# Mutating a nanobody against SecB

The target was the protein-export protein SecB from Pseudomonadota.

Target sequence: MEEKNKENSKYQIIANYVKDLSFEIPSPDCFVDAAQNLGKYETKVDISNKPLKNGMLELNCKLIFEAPKEVQNRIHAEACLAVIFKITDTELKAEEVKRIILAEIPDLYAKKLTDLITELFQKSGFKEFKFKKEIKFKELYEQQSASLTQKH

Starting nanobody, numbered sequentially rather than by an antibody scheme: QVQLQESGGGLVQAGGSLRLSCTTSGFGDSMFGVSWFRQAPGEEREFVGAIEWILGSTYYADSVKGRFTISRDNAKNTFYLQMNSLKTEDTAVYYCAAVSLYARDYRDAEYWGQGTQVTVSS

This is the structural model for those sequences.
């Protein structure tokens, strides 16, 4: 019932699942450094899409939360949700199809992505961790880039 | 990595037809479609047409509209350029190129094939 899109004349979501989840604290120094430096960590998102058989499409919505390269002792956190969907309105123009893929569908899963990463941090001793900004893929799309880096 | 390879070029008489193929590999996470371009000797590369792979919508330059048709193989990563009513002015090296999901325009291609020669004789 939840996350189920009941009625949409443009597309139909068939399924979603966690495709990849990576959370690494390779050493105690990485843990200690993160306790002091999480404010420097950046949020990156990436959206990809590939055709499947039978007219279905796989949308991959990826969130990477990582310290800048200058930070040596860092935590790596990454989540990818796969969304299986179908375009049902075959008369849509290319711009409308791109908006569905880069904004509309990803926005349905933005909270789930951040919740996955938040849970991992909180269970790893960062009990007060939260993302300061919501990820709004519609806003990223309107800025003509779905891969914009967001600062935590 | 994204790779594109054109084939099907050759010599054909004016008024004739020729079909070019563009075989793609590594098309994946960020690609949205294929564009066709051509370049005659000493000239700038010219947009011919494009297809996006989600719904199969096609776009054509005015110089080829009604004569050229772009299509794709439903089961394969292959795109076709069917060229009919060929003119000597169509003589060029033809390229297929990959269009990114994030591109603003199907003319803004990122990865290119090596090209195939089409020669139209009178």
């Amino acid at each position: 019932m939840e996350e189920k899109n009941k009625e949409n004349s443009k597309y139909q979501i068939i399924a979603n699942y966690v495709k990849d989840l990576s959370f690494e604290i390779p050493s105690p120094d990485c843990f200690v450094d993160a306790a002091q430096n999480l404010g420097k960590y950046e949020t990156k998102v990436d959206i990809s899409n590939k055709p499947l058989k039978n007219g279905m499409l796989e949308l991959n919505c990826k969130l990477i939360f990582e310290a800048p390269k200058e930070v040596q002792n860092r935590i790596h956190a990454e989540a990818c949700l796969a969304v299986i969907f179908k375009i049902t309105d075959t008369e849509l123009k290319a711009e409308e199809v791109k908006r569905i893929i880069l904004a509309e569908i990803p926005d349905l899963y933005a909270k789930k992505l951040t919740d996955l990463i938040t849970e991992l941090f909180q269970k790893s001793g960062f009990k007060e961790f939260k993302f300061k900004k919501e990820i709004k893929f519609k806003e990223l799309y309107e800025q003509q880039s779905a891969s914009l880096t967001q600062k935590h | 990595q994204v790779q594109l390879q054109e084939s099907g070029g050759g010599l054909v008489q004016a008024g004739g037809s020729l079909r070019l193929s563009c075989t793609t590999s590594g098309f994946g996470d960020s690609m949205f479609g294929v564009s066709w371009f051509r370049q005659a000797p000493g000239e700038e590369r010219e947009f011919v047409g494009a297809i996006e792979w989600i719904l199969g919508s096609t776009y054509y330059a005015d110089s080829v509209k009604g004569r050229f048709t772009i299509s794709r193989d439903n089961a394969k990563n292959t795109f076709y350029l069917q060229m009919n009513s060929l003119k000597t002015e169509d003589t060029a090296v033809y390229y297929c190129a990959a269009v990114s999901l994030y591109a603003r325009d199907y003319r803004d291609a990122e990865y290119w094939g090596q090209g195939t020669q089409v020669t139209v004789s009178s």

Every structure and outcome here was computed rather than measured, so each is at best a reasonable guess.

Mutant 1. The mutations p.Asp29Ser and p.Val99Ala removed a negative charge from the nanobody's CDR1 loop and shortened a hydrophobic side chain in CDR3. Neither old residue had contacts that could be assigned, because the starting design had no reliable placement on SecB. The pair scored below the start and was dropped. The mutant's placement was also uncertain, so there were no contacts to explain the result.

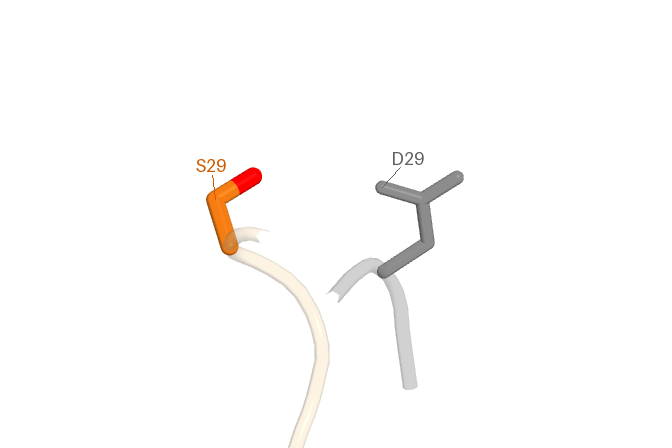
The site of p.Asp29Ser, with the old binder overlaid on the new pose; close-ups show the old side chain in gray, the new one in orange and target residues in blue, though none is near enough to draw here. These views use one predicted model apiece and draw its polar contacts as dashes; the discussion ignores those that don't recur across predictions.

Mutant 2. In CDR1, p.Ser30Thr added a methyl group, while in CDR3, p.Tyr102Phe took the hydroxyl off an aromatic ring. What the old residues touched was unknown. This mutant was expected to be a weaker binder than the starting design. It did not settle convincingly on the target, and the loss could not be assigned to either mutation.

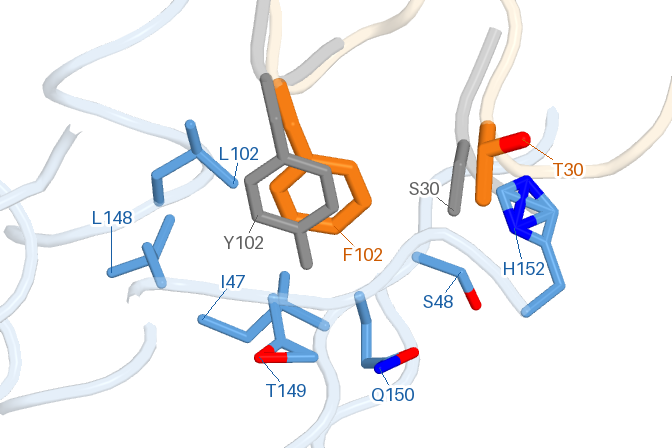
The mutations p.Ser30Thr and p.Tyr102Phe, with target residues including Ile47, Ser48 and Leu102.

Mutant 3. Next, p.Tyr102Phe was made alone in the starting design, where Tyr102 had no established partner. The result was inferior by the score. With the nanobody's position still in doubt, no particular bond could be blamed, but the hydroxyl was the only thing removed, which suggested that it was useful here.

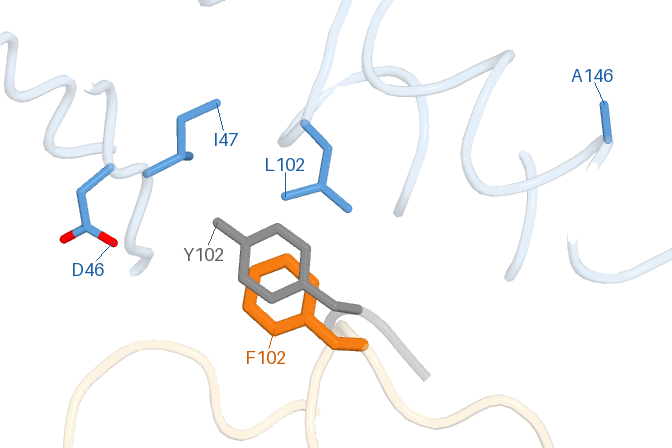
The mutation p.Tyr102Phe, shown with target residues Asp46, Ile47, Leu102 and Ala146.

Mutant 4. In CDR2, p.Leu55Met exchanged a branched hydrophobic side chain, whose contacts were undefined, for a longer and more flexible one. It scored below the starting design. No trustworthy complex emerged to show why, although the result was a reminder that leucine and methionine differ in shape and are not always interchangeable.

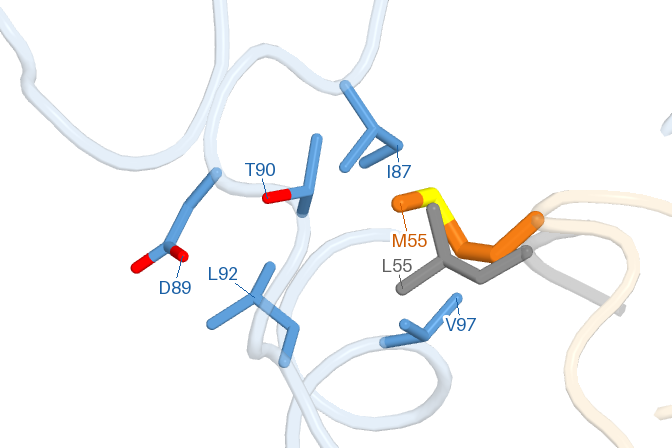
The mutation p.Leu55Met, with target residues Ile87, Asp89, Thr90, Leu92 and Val97.

Mutant 5. Two tryptophans went in together, p.Phe32Trp in CDR1 and p.Ile54Trp in CDR2, replacing smaller hydrophobic residues with no assignable contacts. Weaker binding was predicted, and the start remained the best design so far. The added bulk may have been hard to accommodate, but without a dependable structure that was only a guess.

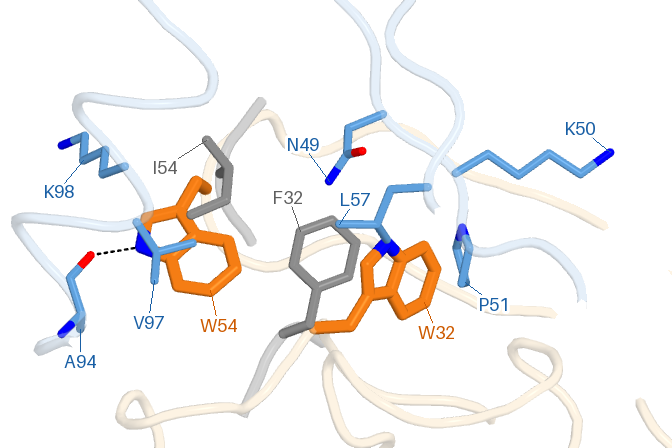
The mutations p.Phe32Trp and p.Ile54Trp, with the old binder overlaid on the new pose and target residues including Leu57, Ala94, Val97 and Lys98.

Mutant 6. Both p.Gly28Lys and p.Ser30His put larger side chains into CDR1, at positions whose relation to SecB was unresolved. This mutant scored above the start and became the best design so far, carrying both mutations forward. The nanobody now had a credible position on the target. Its His30 packed against Asp46 and Ser48 on a SecB strand, and formed hydrogen bonds to Asp46 and the backbone of Ile47. Its Lys28 made no consistent contact. Histidine offers both a flat ring and hydrogen-bonding nitrogens, a plausible match for this polar stretch of strand. The mutations were never separated, however, and replacing the flexible glycine could also have helped by restraining the loop.

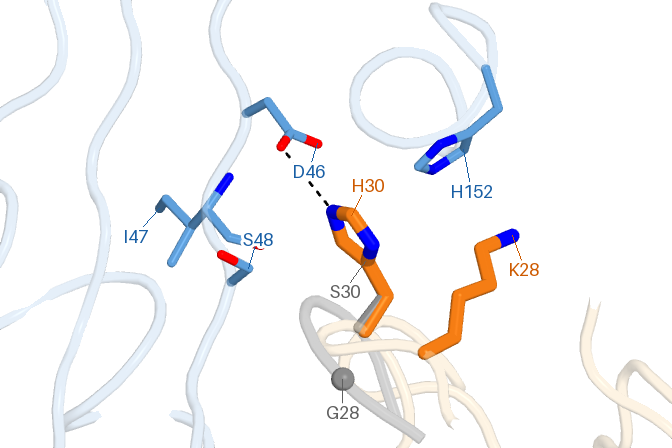
The mutations p.Gly28Lys and p.Ser30His, with target residues Asp46, Ile47, Ser48 and His152.

Mutant 7. The CDR3 mutation p.Tyr106Phe removed the hydroxyl from a tyrosine that had no persistent contact with SecB. The mutant was expected to be a stronger binder than mutant 6, and the change was kept. Phe106 rested against Ala94 in a target helix, and elsewhere the nanobody's Tyr102 gained packing against the target's Ala146. A purely hydrophobic ring probably suited the methyl group of Ala94, since it could approach without a hydroxyl needing water or another partner. The same substitution had scored lower at position 102, so its value depended on the setting.

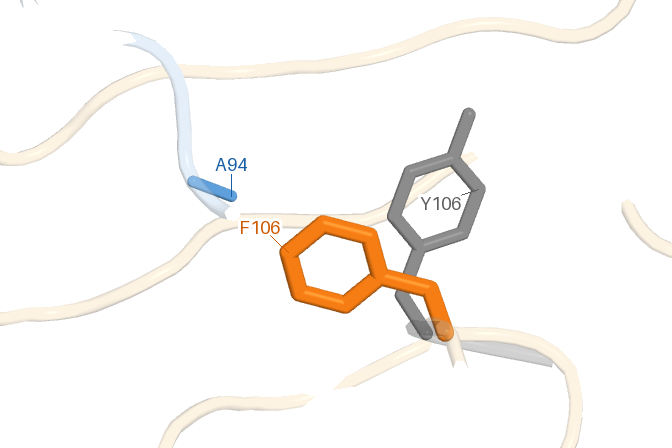
The mutation p.Tyr106Phe beside the target's Ala94.

Mutant 8. In CDR2, p.Trp53Val put a small branched side chain in place of a large ring that made no stable contact with the target. It was superior to mutant 7 by the score and became the best design so far, with Val53 joining Lys28, His30 and Phe106. Valine did not engage SecB either, and the nanobody's Tyr102 lost its packing against the target's Ile47. The contacts therefore did not explain the gain. One possibility was that removing bulk let the neighboring CDR2 residues sit more comfortably.

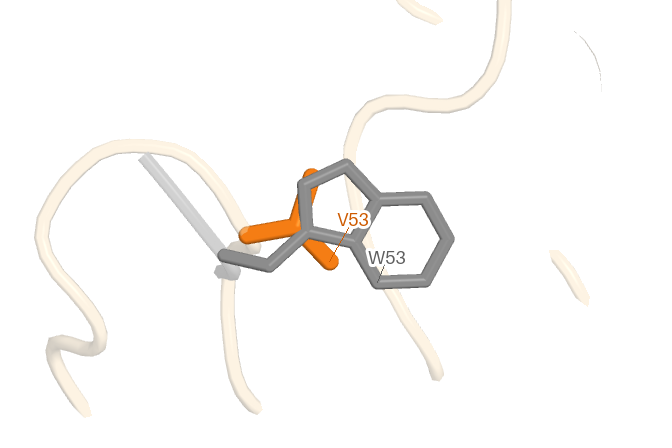
The mutation p.Trp53Val, with no target residue close enough to be drawn.

Mutant 9. With p.Phe106Val, the CDR3 ring that lay against the target's Ala94 gave way to a shorter aliphatic group. This mutant scored far below mutant 8, and the nanobody could no longer be placed with confidence. Hydrophobic character alone was apparently insufficient. Taken together, tyrosine, phenylalanine and valine suggested that this position favored the reach of an aromatic ring without a polar tip.

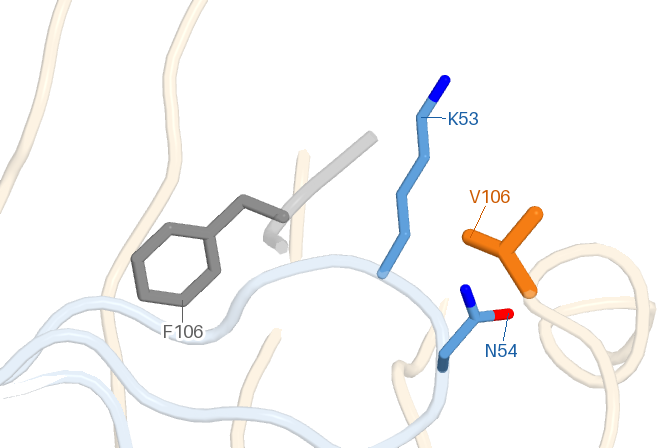
The mutation p.Phe106Val, with the old binder overlaid on the new pose and target residues Lys53 and Asn54.

Mutant 10. Ser57 in CDR2 only grazed Leu92 in a target loop, and p.Ser57Leu gave it a larger, hydrophobic side chain. The result was expected to be a much weaker binder than the best design so far. Leu57 still did no more than brush Leu92, while the nanobody's Phe32 lost its packing against SecB's Val97, and its Leu55 came away from SecB's Thr90. The extra volume may have nudged the loops out of register, or the serine hydroxyl may have been supporting the shape of CDR2.

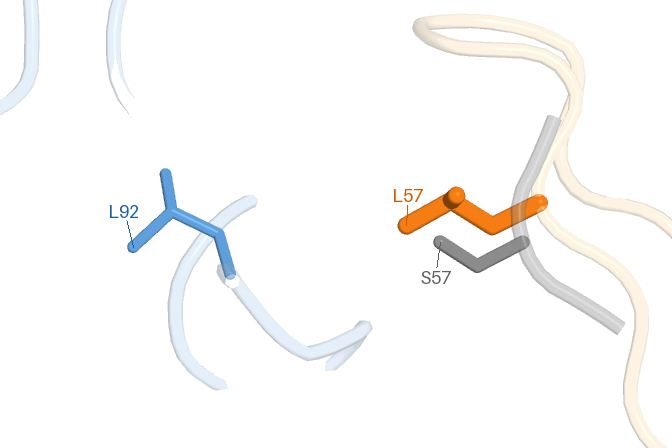
The mutation p.Ser57Leu, shown with the target's Leu92.

Mutant 11. The mutation p.Leu55Val shortened a CDR2 side chain that nestled among the target's Ile87, Thr90 and Val97, where a strand, a loop and a helix came together. By the score, it was inferior to mutant 8. Val55 kept only the contact with Ile87. The nanobody's Ser57 gained a hydrogen bond to the backbone of the target's Leu92, but this evidently did not compensate. Valine was probably too short to span the patch, and the earlier methionine result, though from an uncertain complex, hinted that leucine's shape mattered as well as its length.

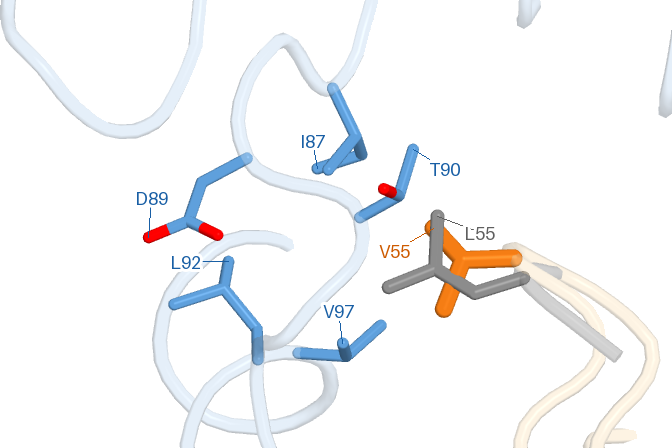
The mutation p.Leu55Val, with target residues Ile87, Asp89, Thr90, Leu92 and Val97.

Mutant 12. In CDR3, p.Arg104Ile replaced a long, charged residue whose backbone formed a hydrogen bond to the target's Lys98. The mutant scored far below the best design so far. The nanobody shifted on SecB, with Ile104 lying against the target's Asn54 and making a backbone-to-backbone hydrogen bond with Gly55. Meanwhile, Asp29 in CDR1 lost its packing against the target's Lys50. Isoleucine branches close to the main chain and may have disfavored the loop shape that reached Lys98. Its new contacts belonged to a different arrangement and were no sign of a better fit.

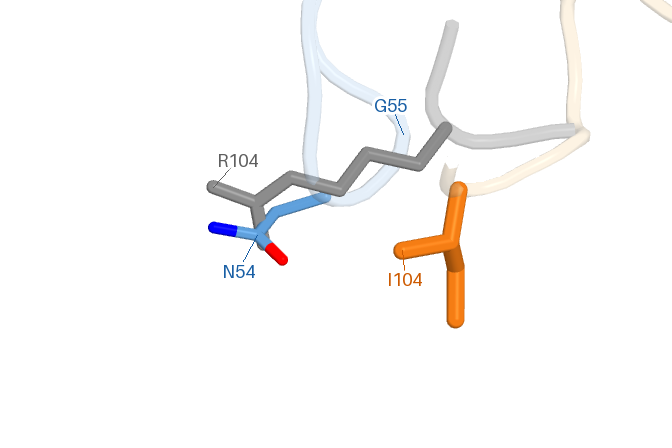
The mutation p.Arg104Ile, with the old binder overlaid on the new pose and target residues Asn54 and Gly55.

Mutant 13. Tyr59 in CDR2 both packed against the target's Ala94 and formed a hydrogen bond to its backbone, and p.Tyr59Pro replaced it with a compact cyclic residue. Binding was predicted to be weaker than for mutant 8. Pro59 had no lasting contact with SecB. Losing both interactions was the simplest explanation, although proline's restricted backbone could also have disturbed the local structure.

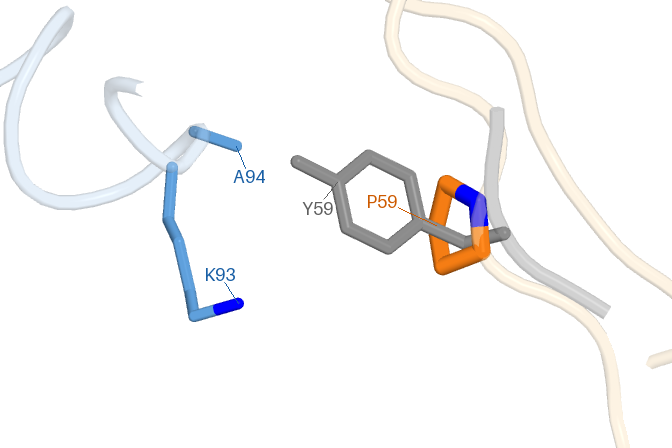
The mutation p.Tyr59Pro, with target residues Lys93 and Ala94.

Mutant 14. The CDR1 mutation p.Phe32Leu changed a residue whose ring lay across Ala94, Val97 and Lys98, on one face of the SecB helix. It was far inferior to the best design so far by the score. Leu32 retained only the packing against Lys98. A broad, flat ring seemed able to bridge neighboring turns of the helix in a way that leucine could not. Tryptophan had been tried here only alongside another mutation, so it said little about the upper limit on size.

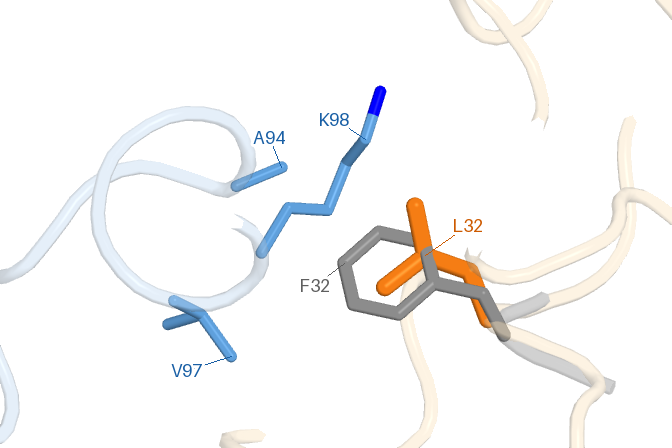
The mutation p.Phe32Leu, with target residues Ala94, Val97 and Lys98.

Mutant 15. With p.Arg104Thr, a small polar residue replaced the CDR3 arginine whose backbone bonded to the target's Lys98. This mutant scored below mutant 8, though the drop was smaller than with isoleucine. Thr104 made only glancing contact with Lys98, and the hydrogen bond was gone. Threonine and isoleucine are both uncharged and branched at the beta carbon, so either the branching or the loss of arginine's length and charge might have altered the loop. Even a contact made through the backbone can depend on the side chain.

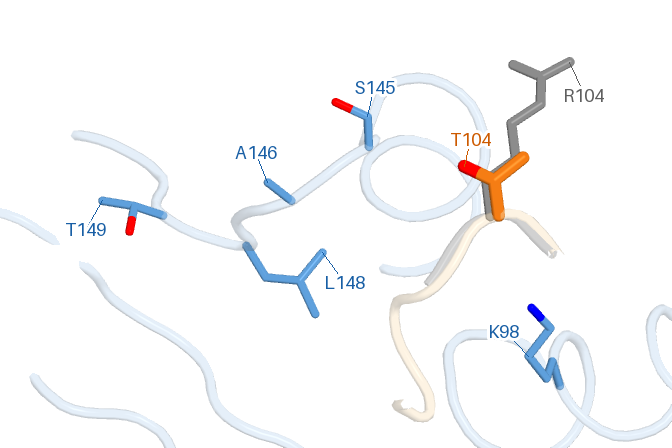
The mutation p.Arg104Thr, with target residues Lys98, Ser145, Ala146, Leu148 and Thr149.

Mutant 16. The mutation p.Ser57Asp placed a negative charge at the CDR2 position that lightly touched the target's Leu92. The mutant was expected to be a far weaker binder than the best design so far. It had no reliable placement on SecB, so its contacts could not explain the loss. Since both a hydrophobic and a charged replacement had fared badly, serine's small size or its hydroxyl was probably what mattered.

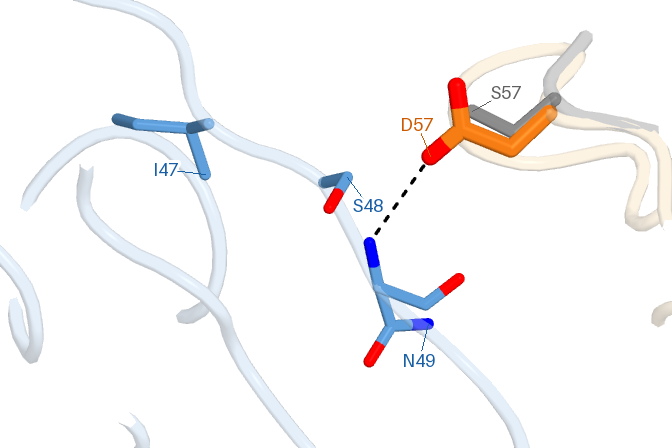
The mutation p.Ser57Asp, with the old binder overlaid on the new pose and target residues Ile47, Ser48 and Asn49.

The best design overall was mutant 8, which carried p.Gly28Lys, p.Ser30His, p.Trp53Val and p.Tyr106Phe. It scored far above the start, and its interface was predicted with moderate confidence.

Final sequence: QVQLQESGGGLVQAGGSLRLSCTTSGFKDHMFGVSWFRQAPGEEREFVGAIEVILGSTYYADSVKGRFTISRDNAKNTFYLQMNSLKTEDTAVYYCAAVSLYARDFRDAEYWGQGTQVTVSS

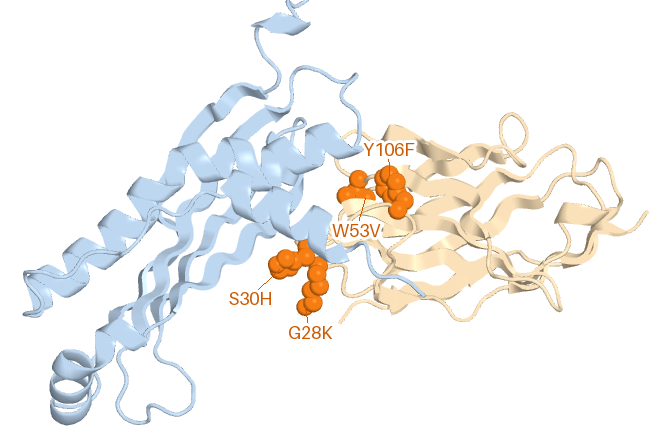
The whole final complex, with SecB in pale blue, the nanobody in pale orange and the side chains that differ from the start as orange spheres.

The predictions favored a binder that covered the SecB helix from Ala94 to Leu102, and the residues beside it, with well-fitted hydrophobic side chains. On the nanobody, that meant phenylalanine at position 32 to span the helix face, with phenylalanine at 106 and a hydrogen-bonding tyrosine at 59 against the target's Ala94. Leucine at 55 reached the target's Ile87, Thr90 and Val97. The nanobody's Ile54 and Leu101 extended the packing to the target's Ile101, though neither was tested alone.

Along the target strand from Asp46 to Lys50, the favored design supplied hydrogen bonds: from His30 to SecB's Asp46, from Tyr102 to the backbone of SecB's Ile47, and between the backbones of Asp29 and SecB's Asn49. In CDR3, the backbones of Ala103 and Arg104 held the target's Lys98.

The predictions argued against shrinking the nanobody's side chains at 32, 55 or 106, putting proline at 59, or using beta-branched residues at 104. More tentatively, they also argued against removing the hydroxyl at 102. Positions with little direct contact mattered too, and there the smaller residues were favored: valine over tryptophan at 53, and serine over leucine or aspartate at 57.